Substitutions in a nanobody against a DUF2750 protein

The target, a DUF2750 domain-containing protein from Pseudomonadota: MSNSLSPKEINDVLALDADDRYDYLVAQVVQQKKIWSLHSERGWVMVSTDQEECLPIWPDEAFATPWITEDWSDCKPVAIKLEDWIKRWLPGMQGDGIAIAVFPGNGEDGMVVDPEELRASLVEAMTAG

The starting nanobody: QVQLVESGGGLVQAGGSLRLSCAVSGRTDDVVNVGWFRQAPGKEREFVAGIVVIVDLTYVADSAKGRFTISRDNAKNSVYLQMDSLKPEDTALYYCAASTKPIWKDQRRPSNFDYWGQGTQVTVSS

The target site spans a strand and loop from H39 to M46, a strand at V78 to I80, and a helical region that includes R88, W89, M93 and D96. Numbering runs sequentially along each chain, with no antibody scheme. Every structure and binding change here is a model's prediction, not a measurement. Each trial alters the current lead, initially the starting nanobody, and is compared with it.

1. In the binder's CDR3, I103 grazes target W44 and R108 hydrogen-bonds to the target's E41 backbone. Do I103G and R108K together weaken or strengthen the grip? Result: they greatly weaken it in the prediction and are dropped. No reliable pose emerges. Glycine may loosen the loop, but the two effects cannot be separated.

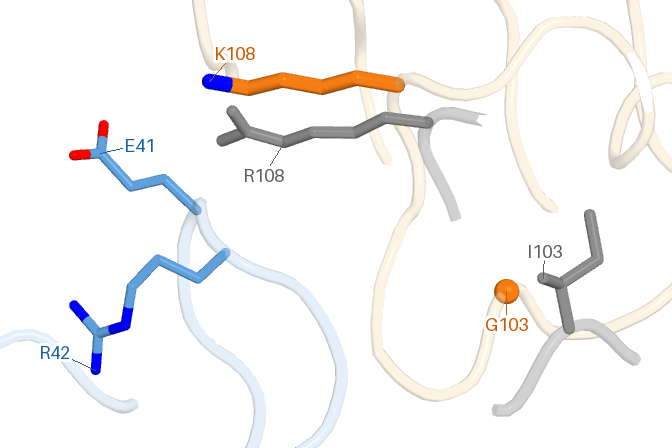
The I103G and R108K variant near target E41 and R42, with old side chains gray, new ones orange and target residues blue. Dashes in these pictures mark polar contacts in a single prediction; the description keeps to bonds found in a majority of the models.

2. Binder P102, in CDR3, rests against target R88 and W89. Is P102I an upgrade or a downgrade? Result: a predicted upgrade, and the new lead. I102 lies against W89. Binder W104 gains hydrogen bonds to target D96 and the W44 backbone, and binder D106 to the R42 backbone, while Q107 and R108 lose theirs to the target backbone. Removing proline's constraint probably lets the loop resettle.

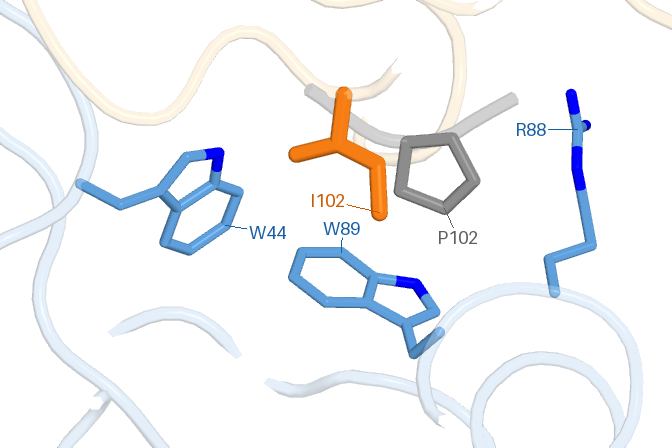
P102I beside target W44, R88 and W89.

3. Binder Y59, in CDR2, brushes target E41, and D106, in CDR3, pairs backbones with target R42. Is binding diminished by Y59K with D106Y? Result: yes, predicted binding falls sharply, so the lead stands. The variant has no dependable pose. Losing an acid near R42 could matter, though either substitution may be responsible.

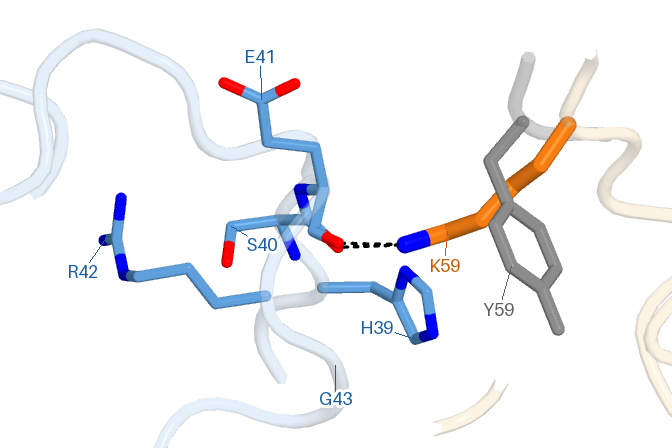
Y59K beside the target stretch from H39 to G43.

4. Binder L57, in CDR2, touches target H39 and V78, while R108 now forms a salt bridge with target E41. Do L57I and R108Q weaken or strengthen the grip? Result: they strengthen the modelled grip, and both are kept. I57 touches the same partners, and Q108 hardly reaches E41. The salt bridge thus seems dispensable. Isoleucine may fit the strands better, but neither substitution is tested alone.

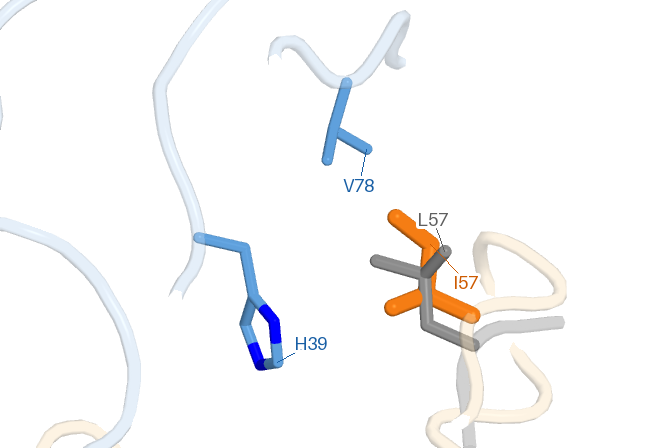
L57I beside target H39 and V78.

5. Binder D30, in CDR1, makes a backbone hydrogen bond to target R88. Is D30Q an upgrade or a downgrade? Result: neither; the prediction is a sideways move, and D30 stays. Q30 keeps the bond, which presumably needs no particular side chain.

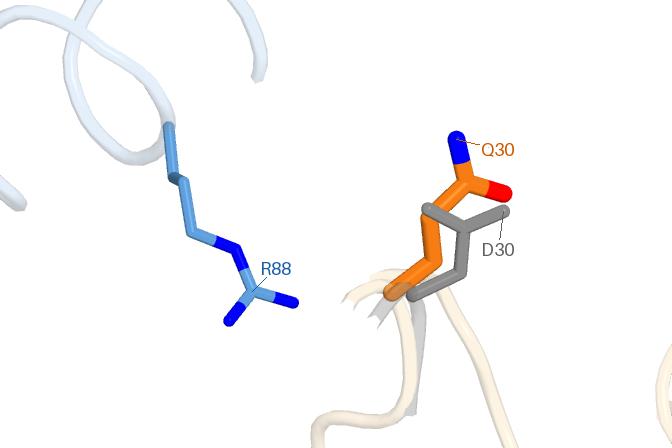
D30Q beside target R88.

6. Binder Q108 makes only glancing contact with target E41. Is binding diminished in the Q108G variant? Result: no, predicted binding is about the same, and the lead is unchanged. G108 has no stable contact, while binder I54 gains contact with target R88, and W104 with M46 and D96. The glutamine side chain appears to contribute little.

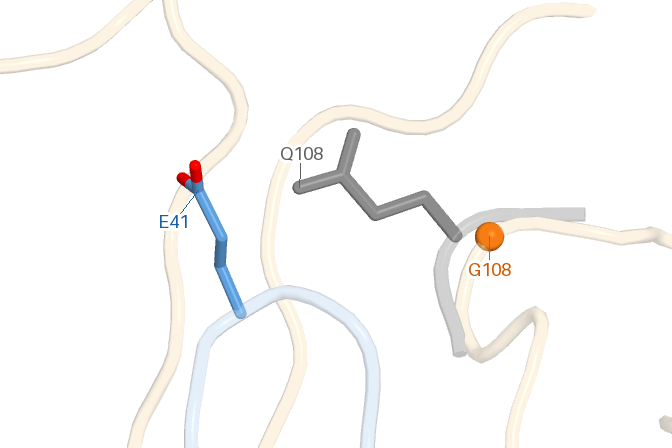
Q108G beside target E41.

7. Binder K105, in CDR3, forms a salt bridge with target E53. Does K105R weaken or strengthen the grip? Result: it weakens the predicted grip severely and is discarded. The complex has no trustworthy pose. Since the charge is preserved, arginine's broader tip may be the difficulty.

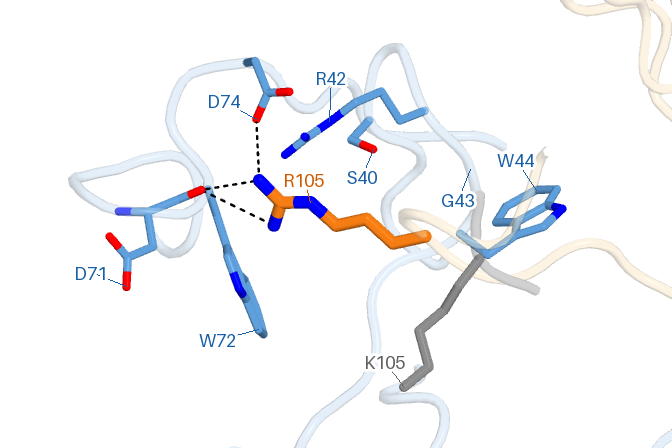
K105R with target R42, W44, D71, W72 and D74 among the residues drawn.

8. Binder I102 leans on target W89, and K105 pairs with target E53. Is I102A with K105R an upgrade or a downgrade? Result: a large predicted downgrade, so neither is kept. Both contacts survive, and binder K101 gains a salt bridge to target D96, but binder V55 and the W104 backbone lose contacts with target W44. K105R does comparable harm alone, so alanine's effect is unclear.

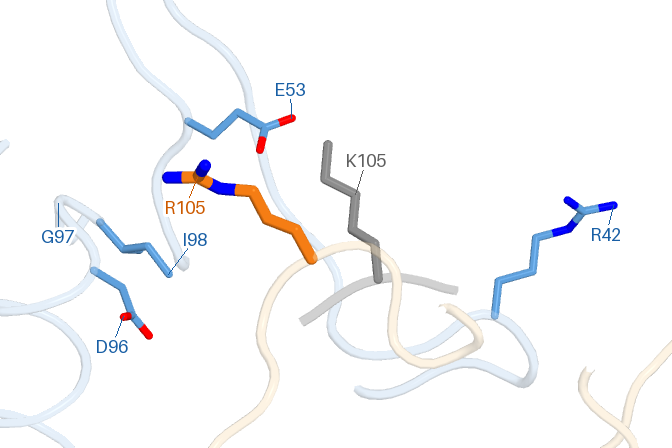
K105R near target R42, E53, D96 and I98.

9. Binder I54, in CDR2, sits against target W89. Is binding diminished in the I54V variant? Result: no; predicted binding is enhanced, and this becomes the current lead. V54 touches both R88 and W89, and binder V55 also reaches W89, although D30 loses its bond to R88. The shorter side chain may let CDR2 settle closer to the helix.

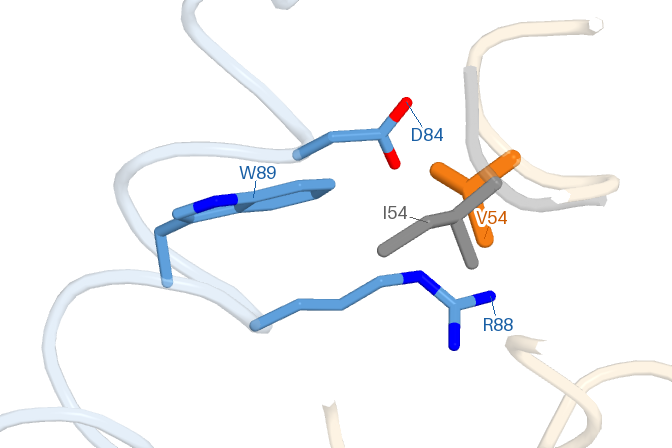
I54V beside target D84, R88 and W89.

10. Binder D106 hydrogen-bonds to target R42, backbone to backbone. Does D106S weaken or strengthen the grip? Result: the computed grip is far weaker, and D106 stays. No convincing pose remains. Serine could make the same backbone bond, so aspartate may shape the loop or supply useful charge near R42. That would also fit trial 3.

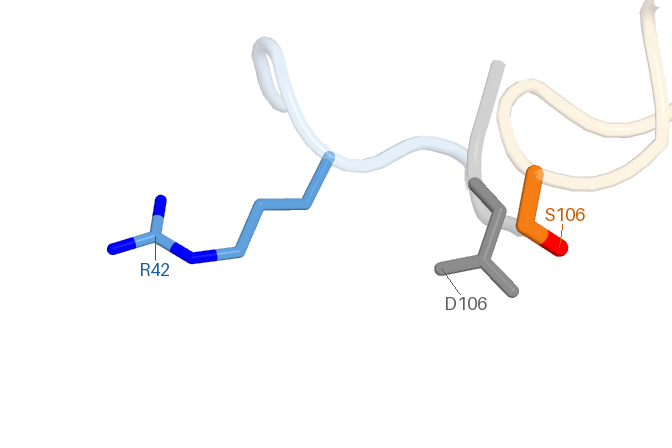
D106S beside target R42.

11. Binder D29, in CDR1, has a backbone hydrogen bond to target R88. Is D29V an upgrade or a downgrade? Result: a predicted downgrade, which is set aside. V29 retains the bond, so the contacts do not explain the loss. An acid may simply suit the arginine's surroundings better.

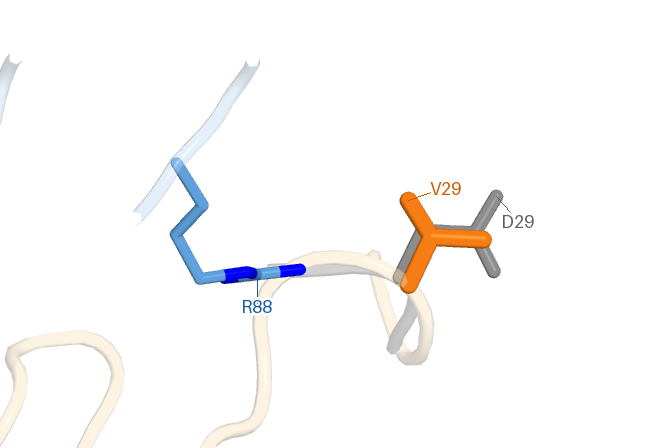
D29V beside target R88.

12. Binder N33, in CDR1, has no lasting target contact, and V52, in CDR2, skims target H39 and W44. Is binding diminished by N33L with V52Q? Result: no; it is predicted to improve, and both join the lead. L33 still makes no steady contact, but Q52 and binder Y59 now hydrogen-bond to H39. Binder K105 loses its bridge to target E53. Polar partners plausibly suit the histidine, though L33 could help indirectly.

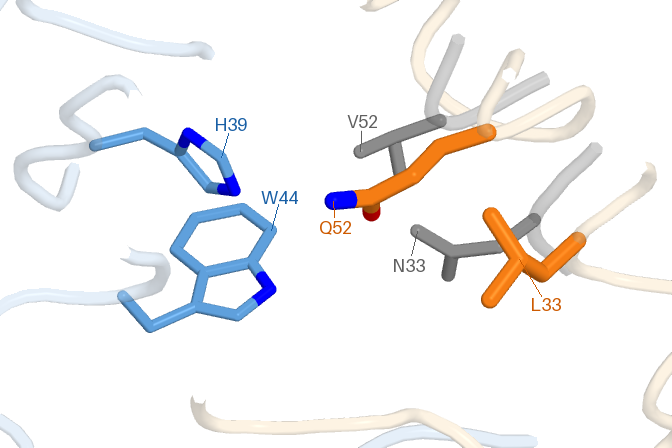
The N33L and V52Q variant near target H39 and W44.

13. Binder V32, in CDR1, contacts target R88, and I57 covers target H39 and V78. Do V32Y and I57Y weaken or strengthen the grip? Result: they weaken the modelled grip greatly and are not adopted. Y32 scarcely meets R88. Y57 keeps H39 and V78 and adds target K76, but binder Y59 loses H39. One or both rings may be too bulky.

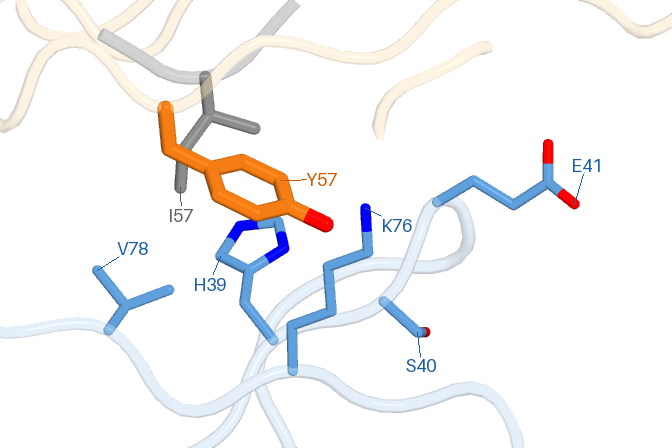
I57Y near target H39, E41, K76 and V78.

14. Binder K105 now lies against target M46. Is K105M an upgrade or a downgrade? Result: a steep predicted downgrade, so lysine stays. M105 contacts target R42 instead, and binder Y59 loses its hold on H39. Methionine keeps a slender shape and arginine keeps the charge, yet both fare badly, suggesting that this position needs the two together.

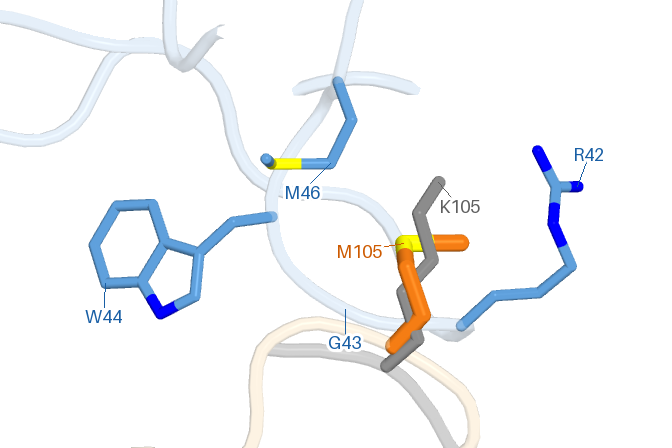
K105M near target R42, W44 and M46.

15. Binder Y59 rests on target H39 and hydrogen-bonds to it. Is binding diminished in the Y59Q variant? Result: no; computed binding is enhanced, giving a new lead. Q59 bonds to the target's E41 backbone instead, while binder framework residue K65 loses its salt bridge to E41. A flexible amide may suit this loop edge better than a ring.

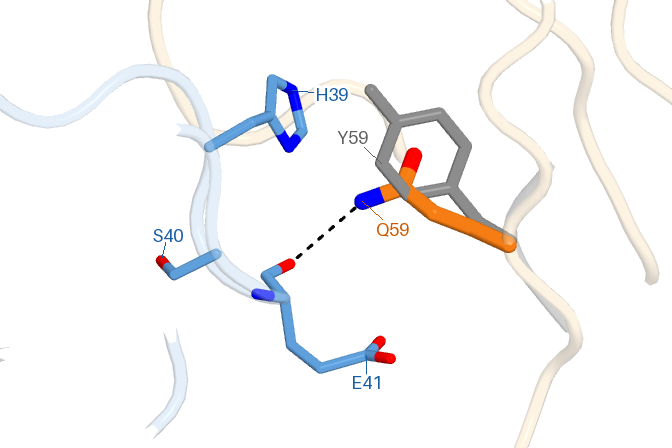
Y59Q beside target H39, S40 and E41.

16. Binder V55, in CDR2, nestles against target W44, V78 and W89, and I102 against target R88 and W89. Do V55I and I102F weaken or strengthen the grip? Result: they weaken the predicted grip drastically, and the lead stands. No credible pose is found. Both add bulk near W89, so crowding is plausible, though neither can be singled out.

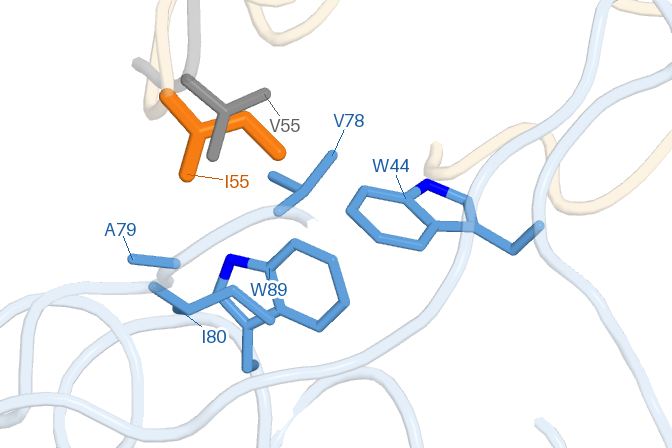
V55I near target W44, V78, I80 and W89.

The best design comes from trial 15 and carries N33L, V52Q, I54V, L57I, Y59Q, P102I and R108Q. Its interface is modelled with confidence, and its predicted binding is far better than the starting nanobody's.

Final sequence: QVQLVESGGGLVQAGGSLRLSCAVSGRTDDVVLVGWFRQAPGKEREFVAGIQVVVDITQVADSAKGRFTISRDNAKNSVYLQMDSLKPEDTALYYCAASTKIIWKDQQRPSNFDYWGQGTQVTVSS

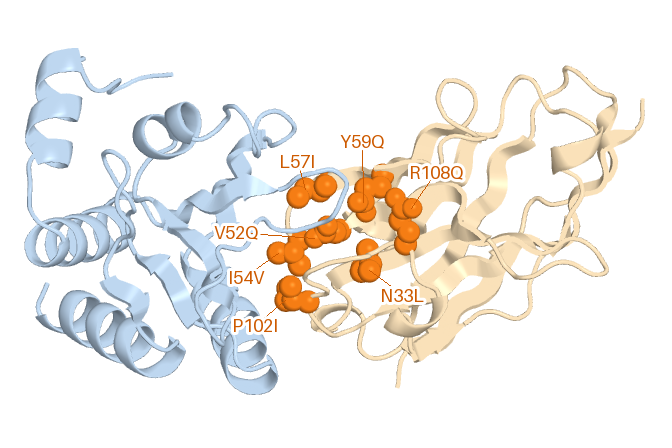
The final complex, with the target pale blue, the binder pale orange and side chains that differ from the start as orange spheres.

The predictions favor a binder that covers the target's hydrophobic patch with one large ring and several compact aliphatic side chains. Binder W104, never substituted here, touches target W44, M46, W89, G92, M93 and I98, and hydrogen-bonds to D96 and the W44 backbone. Binder V54 and I102 meet target R88 and W89, V32 adds to the R88 contact, and V55 and I57 cover W44 and V78.

At the polar edge, the favored design uses glutamines: binder Q52 and Q107 bond to target H39, and Q59 to the E41 backbone. The predictions also favor lysine at binder position 105 and aspartate at 29 and 106, whereas 30 and 108 appear more forgiving. They argue against replacing K105 or D106, even conservatively, and, on the evidence of paired substitutions only, against extra bulk at 32, 55, 57 and 102 or glycine at 103.